Minibinder design against a SnoaL-like protein from Burkholderia pseudomallei

The binder covered a surface formed mostly by two helices of the target, a SnoaL-like domain-containing protein from Burkholderia pseudomallei. Nonpolar side chains lay in the middle of this patch and charged ones around its rim. The 79-residue helical binder met it with its first and fourth helices. All structures and outcomes here were predicted by computation, and none was measured in an experiment.

Target sequence: MSNNMQTVRESYEAFHRRDLPGVLAALAPDVRWTHPDGMSPYGLGGTKHGHDEVIAFIRHVPTHIAEMRLAPDEFIESGERIVVLGTRRVTAVNGRSATLKFVHVWRFENGRAVTFEDHFDTAEMIRLITA

Starting binder: MDLEDFAFFAARLNALRAERNGDDDLYELAAALYAAATALELGGGSRSRREILRALRRIRRRHPALFREARELYREWKR

Predicted structure:
Amino acid sequence: MSNNMQTVRESYEAFHRRDLPGVLAALAPDVRWTHPDGMSPYGLGGTKHGHDEVIAFIRHVPTHIAEMRLAPDEFIESGERIVVLGTRRVTAVNGRSATLKFVHVWRFENGRAVTFEDHFDTAEMIRLITA
Amino acid sequence: MDLEDFAFFAARLNALRAERNGDDDLYELAAALYAAATALELGGGSRSRREILRALRRIRRRHPALFREARELYREWKR
């Protein structure tokens, strides 16, 4: 297993144990951390730059999402990129839950992610959090 | 609040911030807190807990805003 792959897997483990510093440690200080623009009306979209903006995004998540559990399934490494396909159980603040697909795209430089992208069906997510 | 868990959380968070900002003082304080937390994890007793509290007080005194934020984030994320 490559060092970058180990970092990605450890980041998911940190997420599950609620270890925010562990999640941030995978990210370069100048990371570009992106979610679909369709989520911007809910404060959950666009590109965040650096650890402080990532923290601010994460602190906003509970406005709409009460709980999220990630189930990464496939890890595909090609050069400096790692693509992760999986599902996540999302419980909205309104009490509704669903299992939704995600794709994460990580790109590494010097052992830390310089970009991270969360790709998913925004229509499903919006229906879940607004119903 | 689990003192050992909070100590590791605060130490790692502040070390990342110190690295980003080039803040050697914060980095040394975070490293001391991390070392004390490690000693407690490895079977230290009341001495290791006292060292953690001392390291936390130094961060609170010298970087009060960062100390408060670490406590807030810990409660929000870790309970």
């Amino acid at each position: 297993m490559s060092n970058n792959m180990q970092t990605v897997r450890e980041s998911y483990e940190a997420f599950h144990r609620r270890d925010l510093p562990g999640v941030l440690a995978a990210l370069a200080p100048d990371v570009r951390w992106t979610h679909p623009d369709g989520m911007s009306p809910y404060g959950l979209g666009g590109t965040k730059h650096g650890h402080d903006e990532v923290i601010a995004f994460i602190r906003h998540v509970p406005t709409h999402i009460a709980e999220m559990r990630l189930a990464p399934d496939e890890f595909i490494e090609s050069g400096e990129r790692i693509v992760v396909l999986g599902t996540r159980r999302v419980t909205a603040v309104n009490g509704r839950s669903a299992t939704l697909k995600f794709v994460h795209v990580w790109r590494f430089e010097n052992g830390r992610a310089v970009t991270f992208e969360d790709h998913f069906d925004t229509a499903e997510m919006i229906r879940l959090i607004t119903a | 609040m689990d003192l050992e868990d909070f100590a590791f959380f605060a130490a790692r968070l502040n070390a990342l911030r110190a690295e980003r900002n080039g803040d050697d003082d914060l980095y040394e304080l975070a490293a001391a807190l991390y070392a004390a937390a490690t000693a407690l994890e490895l079977g230290g007793g009341s001495r290791s807990r006292r060292e953690i509290l001392r390291a936390l007080r130094r961060i609170r005194r010298r970087h009060p805003a960062l100390f408060r934020e670490a406590r807030e984030l810990y409660r929000e994320w870790k309970r």

Each round's swaps were made in the binder, on the running best, and judged against it.

Round 1. Arginine 12 to lysine was paired with glutamate 69 to methionine. Arg12, in the first helix, had formed a salt bridge with target Asp19 and rested on target Pro21; Glu69, in the fourth, had grazed target Arg59. The variant underperformed in silico and was dropped. It could not be placed reliably on the target, and either swap might have been responsible.

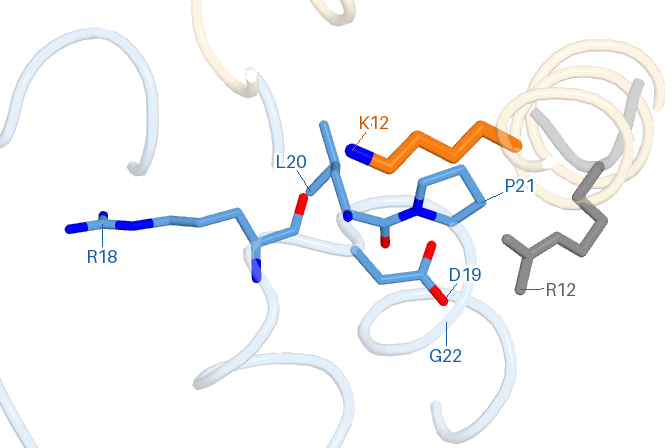
Arginine 12 to lysine, overlaid on the earlier pose near target Asp19 and Pro21, with the old side chain gray, the new one orange and target residues blue. Dashes in these pictures mark polar contacts in a single prediction; some don't hold up in repeat predictions, and the text doesn't count them.

Round 2. The swaps were phenylalanine 9 to tyrosine and arginine 79 to methionine. Phe9 had lain against target Leu20 and Pro21, and the terminal Arg79 had been close to target Arg18. The predicted effect was positive, and both swaps entered the running best. Tyr9 kept the same partners, while Met79 only brushed target Arg18. Relief of repulsion between the arginines may have helped, though neither swap was tested alone.

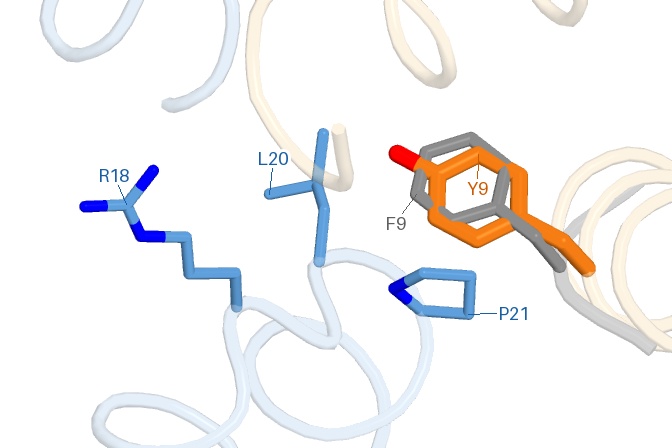
Phenylalanine 9 to tyrosine, beside target Arg18, Leu20 and Pro21.

Round 3. Alanine 39 to aspartate and leucine 42 to lysine changed second-helix positions that had no lasting contact with the target. Predicted binding was essentially unchanged, and the running best stood. The new side chains stayed clear of the target too, which probably explained the indifference to their charges.

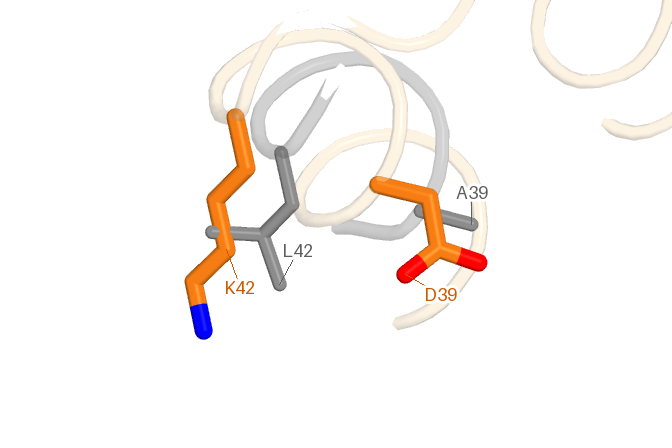
Alanine 39 to aspartate and leucine 42 to lysine, with no target residue near enough to draw.

Round 4. Arginine 12 to lysine was tried alone, at the position touching target Asp19 and Pro21. This variant outperformed in silico and became the running best. Lys12 preserved both contacts while lying near the similarly charged target Arg17. Elsewhere, binder Leu13 reached target Pro21, binder Arg20 left target Pro29, and binder Glu69 approached target Asp52. These mixed shifts offered no clear reason for the gain, but the result cast suspicion on Met69 in round 1.

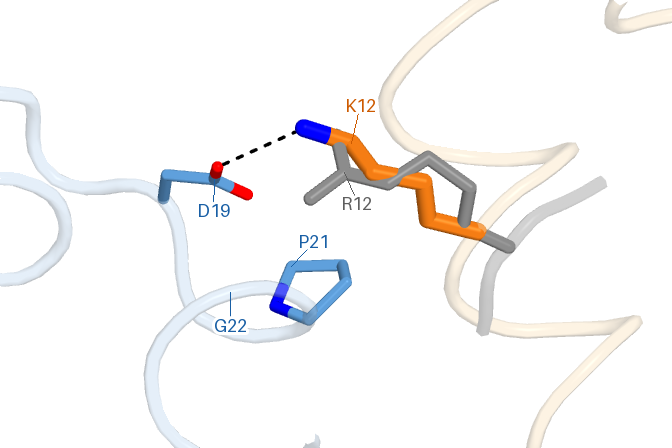
Arginine 12 to lysine, beside target Asp19, Pro21 and Gly22.

Round 5. Leucine 16 to phenylalanine altered a first-helix residue nestled among target Pro21, Leu24 and Ala25. The design was predicted to bind far worse and was discarded. No dependable binding arrangement emerged, suggesting that a rigid aromatic ring did not fit this shallow nonpolar site.

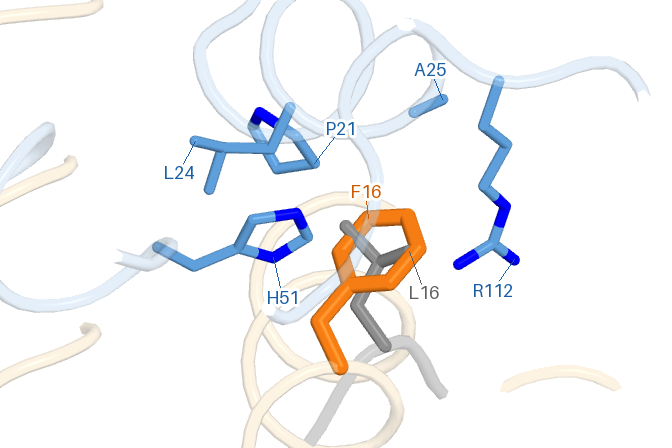
Leucine 16 to phenylalanine, with target Pro21, Leu24, Ala25 and His51.

Round 6. In the fourth helix, leucine 73 to tryptophan replaced a side chain seated against target Leu20, Ile55 and Arg59. A large predicted loss followed, so Leu73 stayed. The model found no convincing complex, perhaps because the much larger indole crowded a space that leucine already filled.

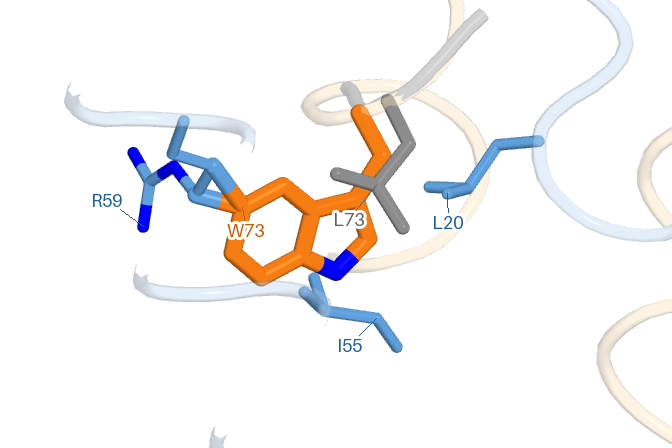
Leucine 73 to tryptophan, with target Leu20, Ile55 and Arg59.

Round 7. Arginine 17 to glutamine came with glutamate 76 to tryptophan. Binder Arg17 had formed a salt bridge with target Asp52, and Glu76 with target Arg59. The predicted effect was strongly negative, and neither swap was kept. Gln17 made no steady contact, while Trp76 lay against target Ile58, Arg59 and Pro62. The added packing apparently did not make up for the missing charge pairs.

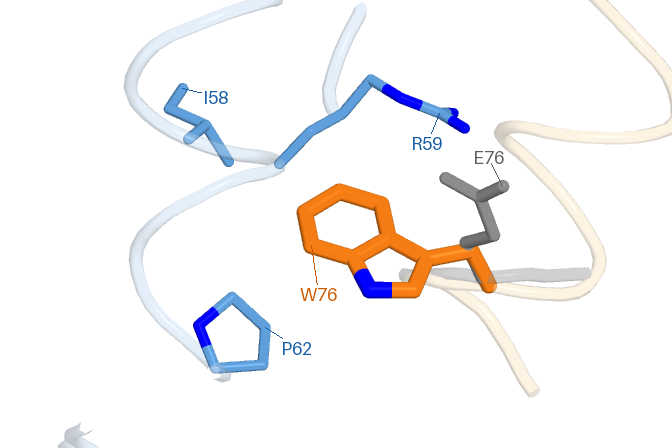
Glutamate 76 to tryptophan, with target Ile58, Arg59 and Pro62.

Round 8. Lysine 12 to glycine was combined with glutamate 69 to aspartate. Lys12 had engaged target Asp19 and Pro21, and Glu69 had sat near target Asp52. The pair underperformed badly in silico and was set aside. Its position on the target was uncertain. Glycine removed the charge and packing surface and may have loosened the helix, although Asp69 could also have contributed.

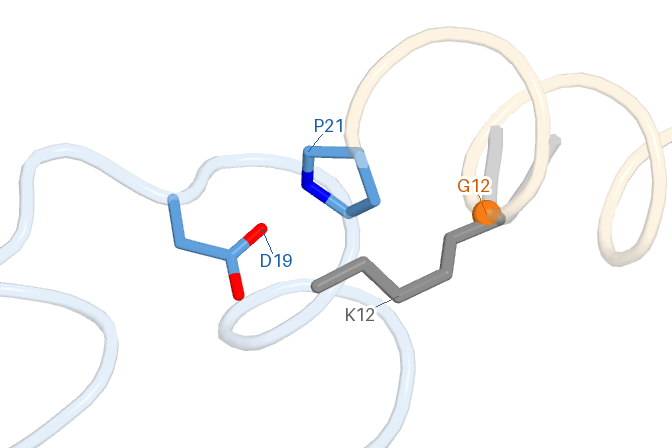
Lysine 12 to glycine, beside target Asp19 and Pro21.

Round 9. Arginine 17 to aspartate changed the partner of target Asp52, and glutamate 72 to aspartate shortened a residue that just reached target Arg59. The result was a predicted loss, leaving the running best in place. Asp17 had no stable partner, Asp72 still skimmed target Arg59, and binder Arg20 returned to target Pro29. The broken salt bridge seemed the likelier cause.

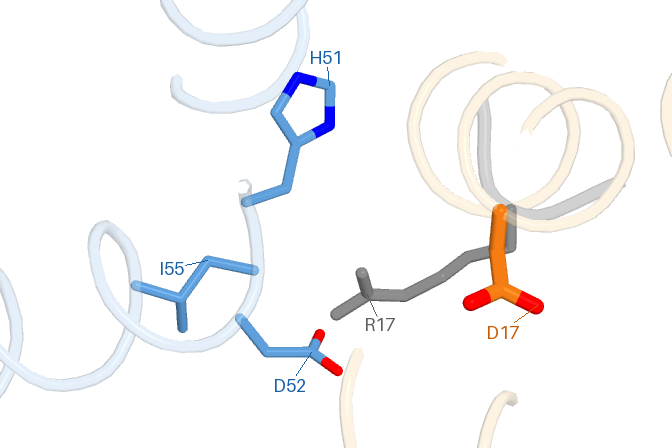
Arginine 17 to aspartate, near target His51, Asp52 and Ile55.

Round 10. Glutamate 19 to methionine and glutamate 76 to lysine replaced the acids paired with target Arg112 and Arg59, respectively. The variant was predicted to bind much worse and went no further. It yielded no trustworthy complex. Neither new residue could form a salt bridge with arginine, and lysine might have been repelled, but their effects could not be separated.

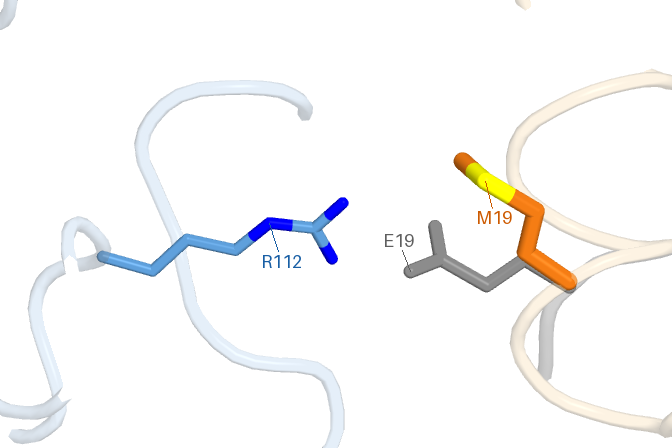
Glutamate 19 to methionine, overlaid on the earlier pose beside target Arg112.

Round 11. Alanine 37 to valine accompanied lysine 78 to tyrosine. Ala37, in the second helix, had no regular contact with the target, whereas Lys78 had lain along target Arg18. The predicted loss was large, and both were rejected. With no reliable placement, the cause stayed open: tyrosine may have fitted the target's loop poorly, or the branched valine may have disturbed the binder's fold.

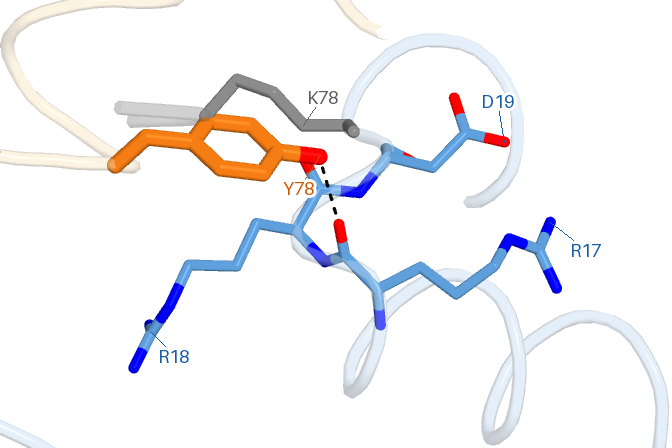
Lysine 78 to tyrosine, near target Arg17, Arg18 and Asp19.

Round 12. Arginine 17 to lysine was tested with glutamate 69 to aspartate. The old arginine had paired with target Asp52, and the glutamate had been near that same acid. This design underperformed in silico and was not retained. Neither new residue held a contact with the target. Positive charge alone was apparently insufficient at position 17, where lysine lacked arginine's reach and broad hydrogen-bonding tip.

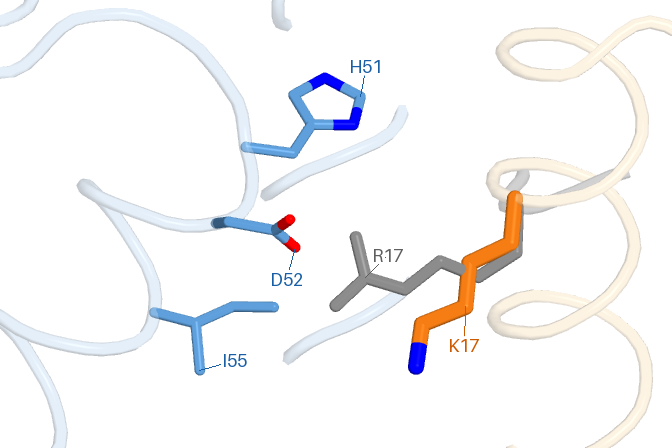
Arginine 17 to lysine, near target His51, Asp52 and Ile55.

Round 13. Glutamate 19 to lysine and lysine 78 to glutamate reversed the charges of residues touching target Arg112 and Arg18, respectively. The predicted effect was sharply negative, so the running best held. No credible binding arrangement was found. Lys19 would have faced a like charge, a plausible cause, though position 78 changed too.

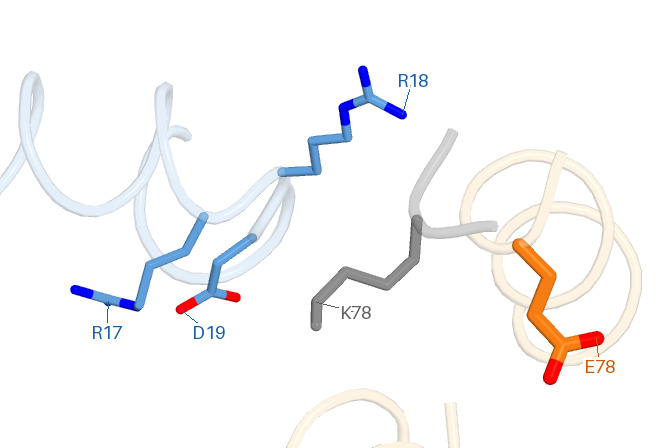
Lysine 78 to glutamate, overlaid on the earlier pose near target Arg17, Arg18 and Asp19.

Round 14. Arginine 17 to methionine was the sole swap, again at the salt bridge to target Asp52. It brought a large predicted loss and was abandoned. The binder could not be positioned with confidence. Together with the glutamine, aspartate and lysine variants, this suggested that the site depended on arginine's guanidinium group, which a long neutral chain could not replace.

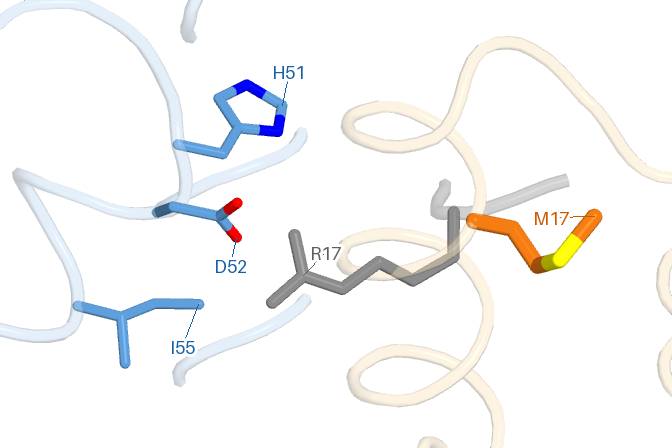
Arginine 17 to methionine, overlaid on the earlier pose near target His51, Asp52 and Ile55.

Round 15. Tyrosine 9 to phenylalanine restored the starting residue against target Leu20 and Pro21, and aspartate 24 to proline changed a second-helix position out of contact with the target. The variant was predicted to bind better and took over as the running best. Phe9 kept the same partners, and Pro24 gained none. Proline may have steadied the start of its helix, or the nonpolar patch may have preferred a ring without a hydroxyl; the contacts could not say.

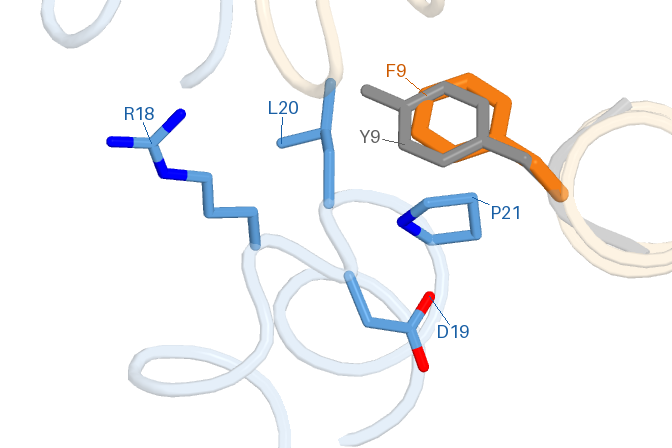
Tyrosine 9 to phenylalanine, beside target Asp19, Leu20 and Pro21.

Round 16. Leucine 16 to isoleucine was joined by glutamate 76 to aspartate. Leu16 had touched target Pro21, Leu24 and Ala25, and Glu76 had paired with target Arg59. The design underperformed by a wide margin in silico, and both swaps were dropped. Ile16 no longer reached target Leu24, while Asp76 kept its salt bridge. As with phenylalanine, side-chain shape at position 16 may have mattered, though the shorter acid could have shared the blame.

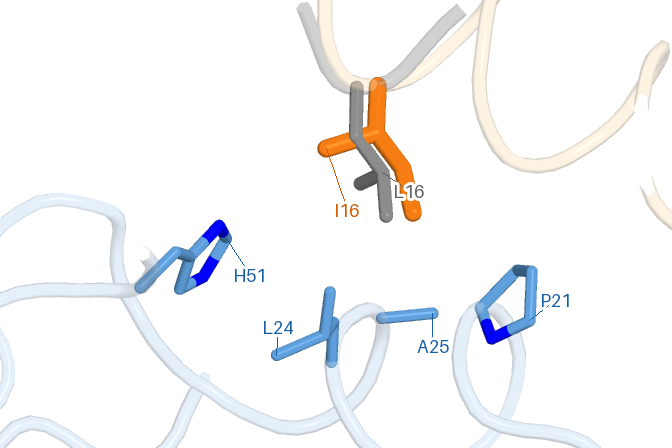
Leucine 16 to isoleucine, with target Pro21, Leu24, Ala25 and His51.

Round 17. Tryptophan 77 to tyrosine changed a fourth-helix residue resting on target Arg18, Leu20 and Ile58. The variant was predicted to bind far worse, and the running best was unchanged. No well-defined complex resulted. Tyrosine's ring and polar hydroxyl may have been a poor match for this largely nonpolar spot.

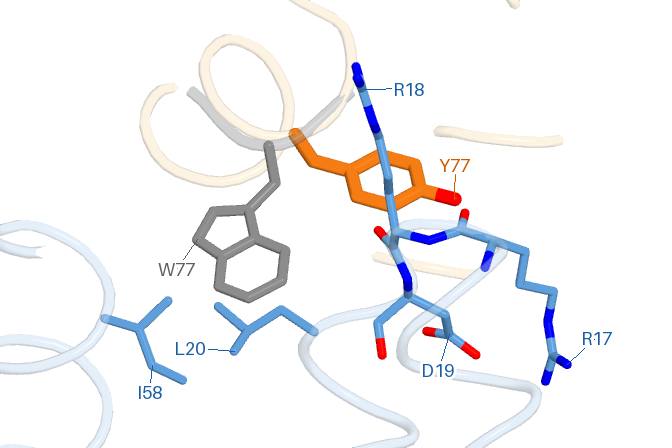
Tryptophan 77 to tyrosine, overlaid on the earlier pose near target Arg18, Leu20 and Ile58.

Round 18. Lysine 12 to leucine was made alongside tryptophan 77 to methionine. Lys12 had contacted target Asp19 and Pro21, and Trp77 had contacted target Arg18, Leu20 and Ile58. A steep predicted loss ruled the pair out. The binder's placement was unreliable. Leucine, like glycine earlier, could not pair with target Asp19, which might have been enough regardless of the methionine.

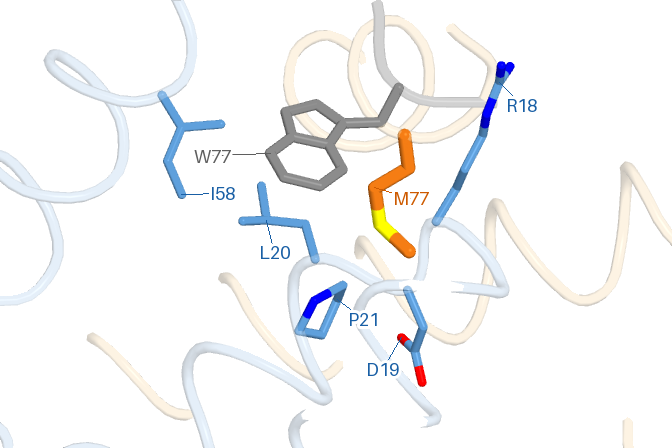
Tryptophan 77 to methionine, overlaid on the earlier pose near target Arg18, Leu20 and Ile58.

Round 19. Asparagine 21 to aspartate was coupled with tryptophan 77 to valine. Asn21, in the first helix, had no persistent target contact, while Trp77 had covered target Arg18, Leu20 and Ile58. The predicted effect was positive, and this became the running best. Val77 kept target Arg18 and Leu20 but lost Ile58, binder Leu16 lost target Ala25, and Asp21 gained no partner. The contacts did not explain the gain, and neither swap could be credited alone. A large ring was evidently dispensable here, and compact valine may have fitted where tyrosine had not.

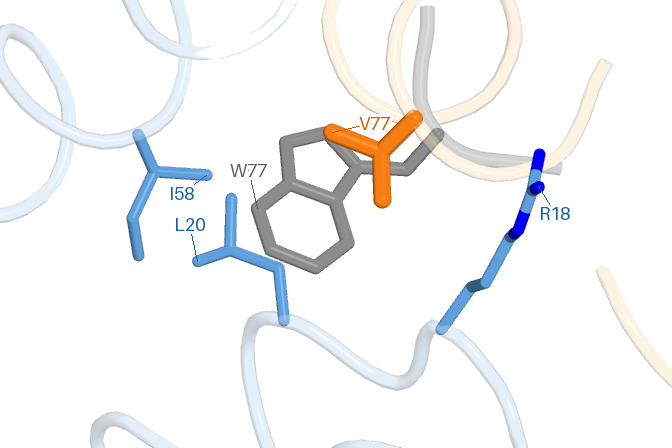
Tryptophan 77 to valine, with target Arg18, Leu20 and Ile58.

The round 19 design was the best overall, with a confidently modelled interface and far better predicted binding than the start. It carried Lys12, Asp21, Pro24, Val77 and Met79, with position 9 back at phenylalanine.

Final binder: MDLEDFAFFAAKLNALRAERDGDPDLYELAAALYAAATALELGGGSRSRREILRALRRIRRRHPALFREARELYREVKM

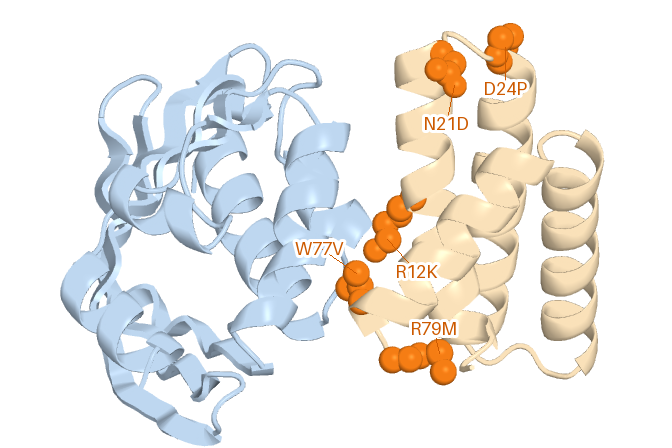
The final complex, with the target pale blue, the binder pale orange and side chains that differ from the start as orange spheres.

The predictions favored closely fitted nonpolar side chains over the middle of the site. Binder Phe9, Leu13 and Leu16 covered target Pro21, with Phe9 also reaching target Leu20 and Leu16 reaching target Leu24. Binder Leu73 lay on target Leu20, Ile55 and Arg59, and Val77 on target Arg18 and Leu20. Leucine was the preferred residue at 16 and 73, while 77 accepted tryptophan or, alongside Asp21, valine.

Around the rim, the predictions favored complementary charges. Target Asp52 paired with binder Arg17 and Arg20, and no replacement tried at 17 held that contact. Target Asp19 was best met by Lys12, and target Arg112 and Arg59 by Glu19 and Glu76. Binder Lys78 lay along target Arg18 and hydrogen-bonded to the backbone of target Arg17. Support for keeping Glu19, Glu76 and Lys78 came only from paired swaps, as did support for a neutral residue at 79.

The predictions argued against larger aromatics at 16 and 73, tyrosine at 77, and neutralizing or reversing the charges that formed salt bridges. Replacing Glu69 also deserved caution, since every variant that did so lost ground in silico despite that residue's unpromising contacts.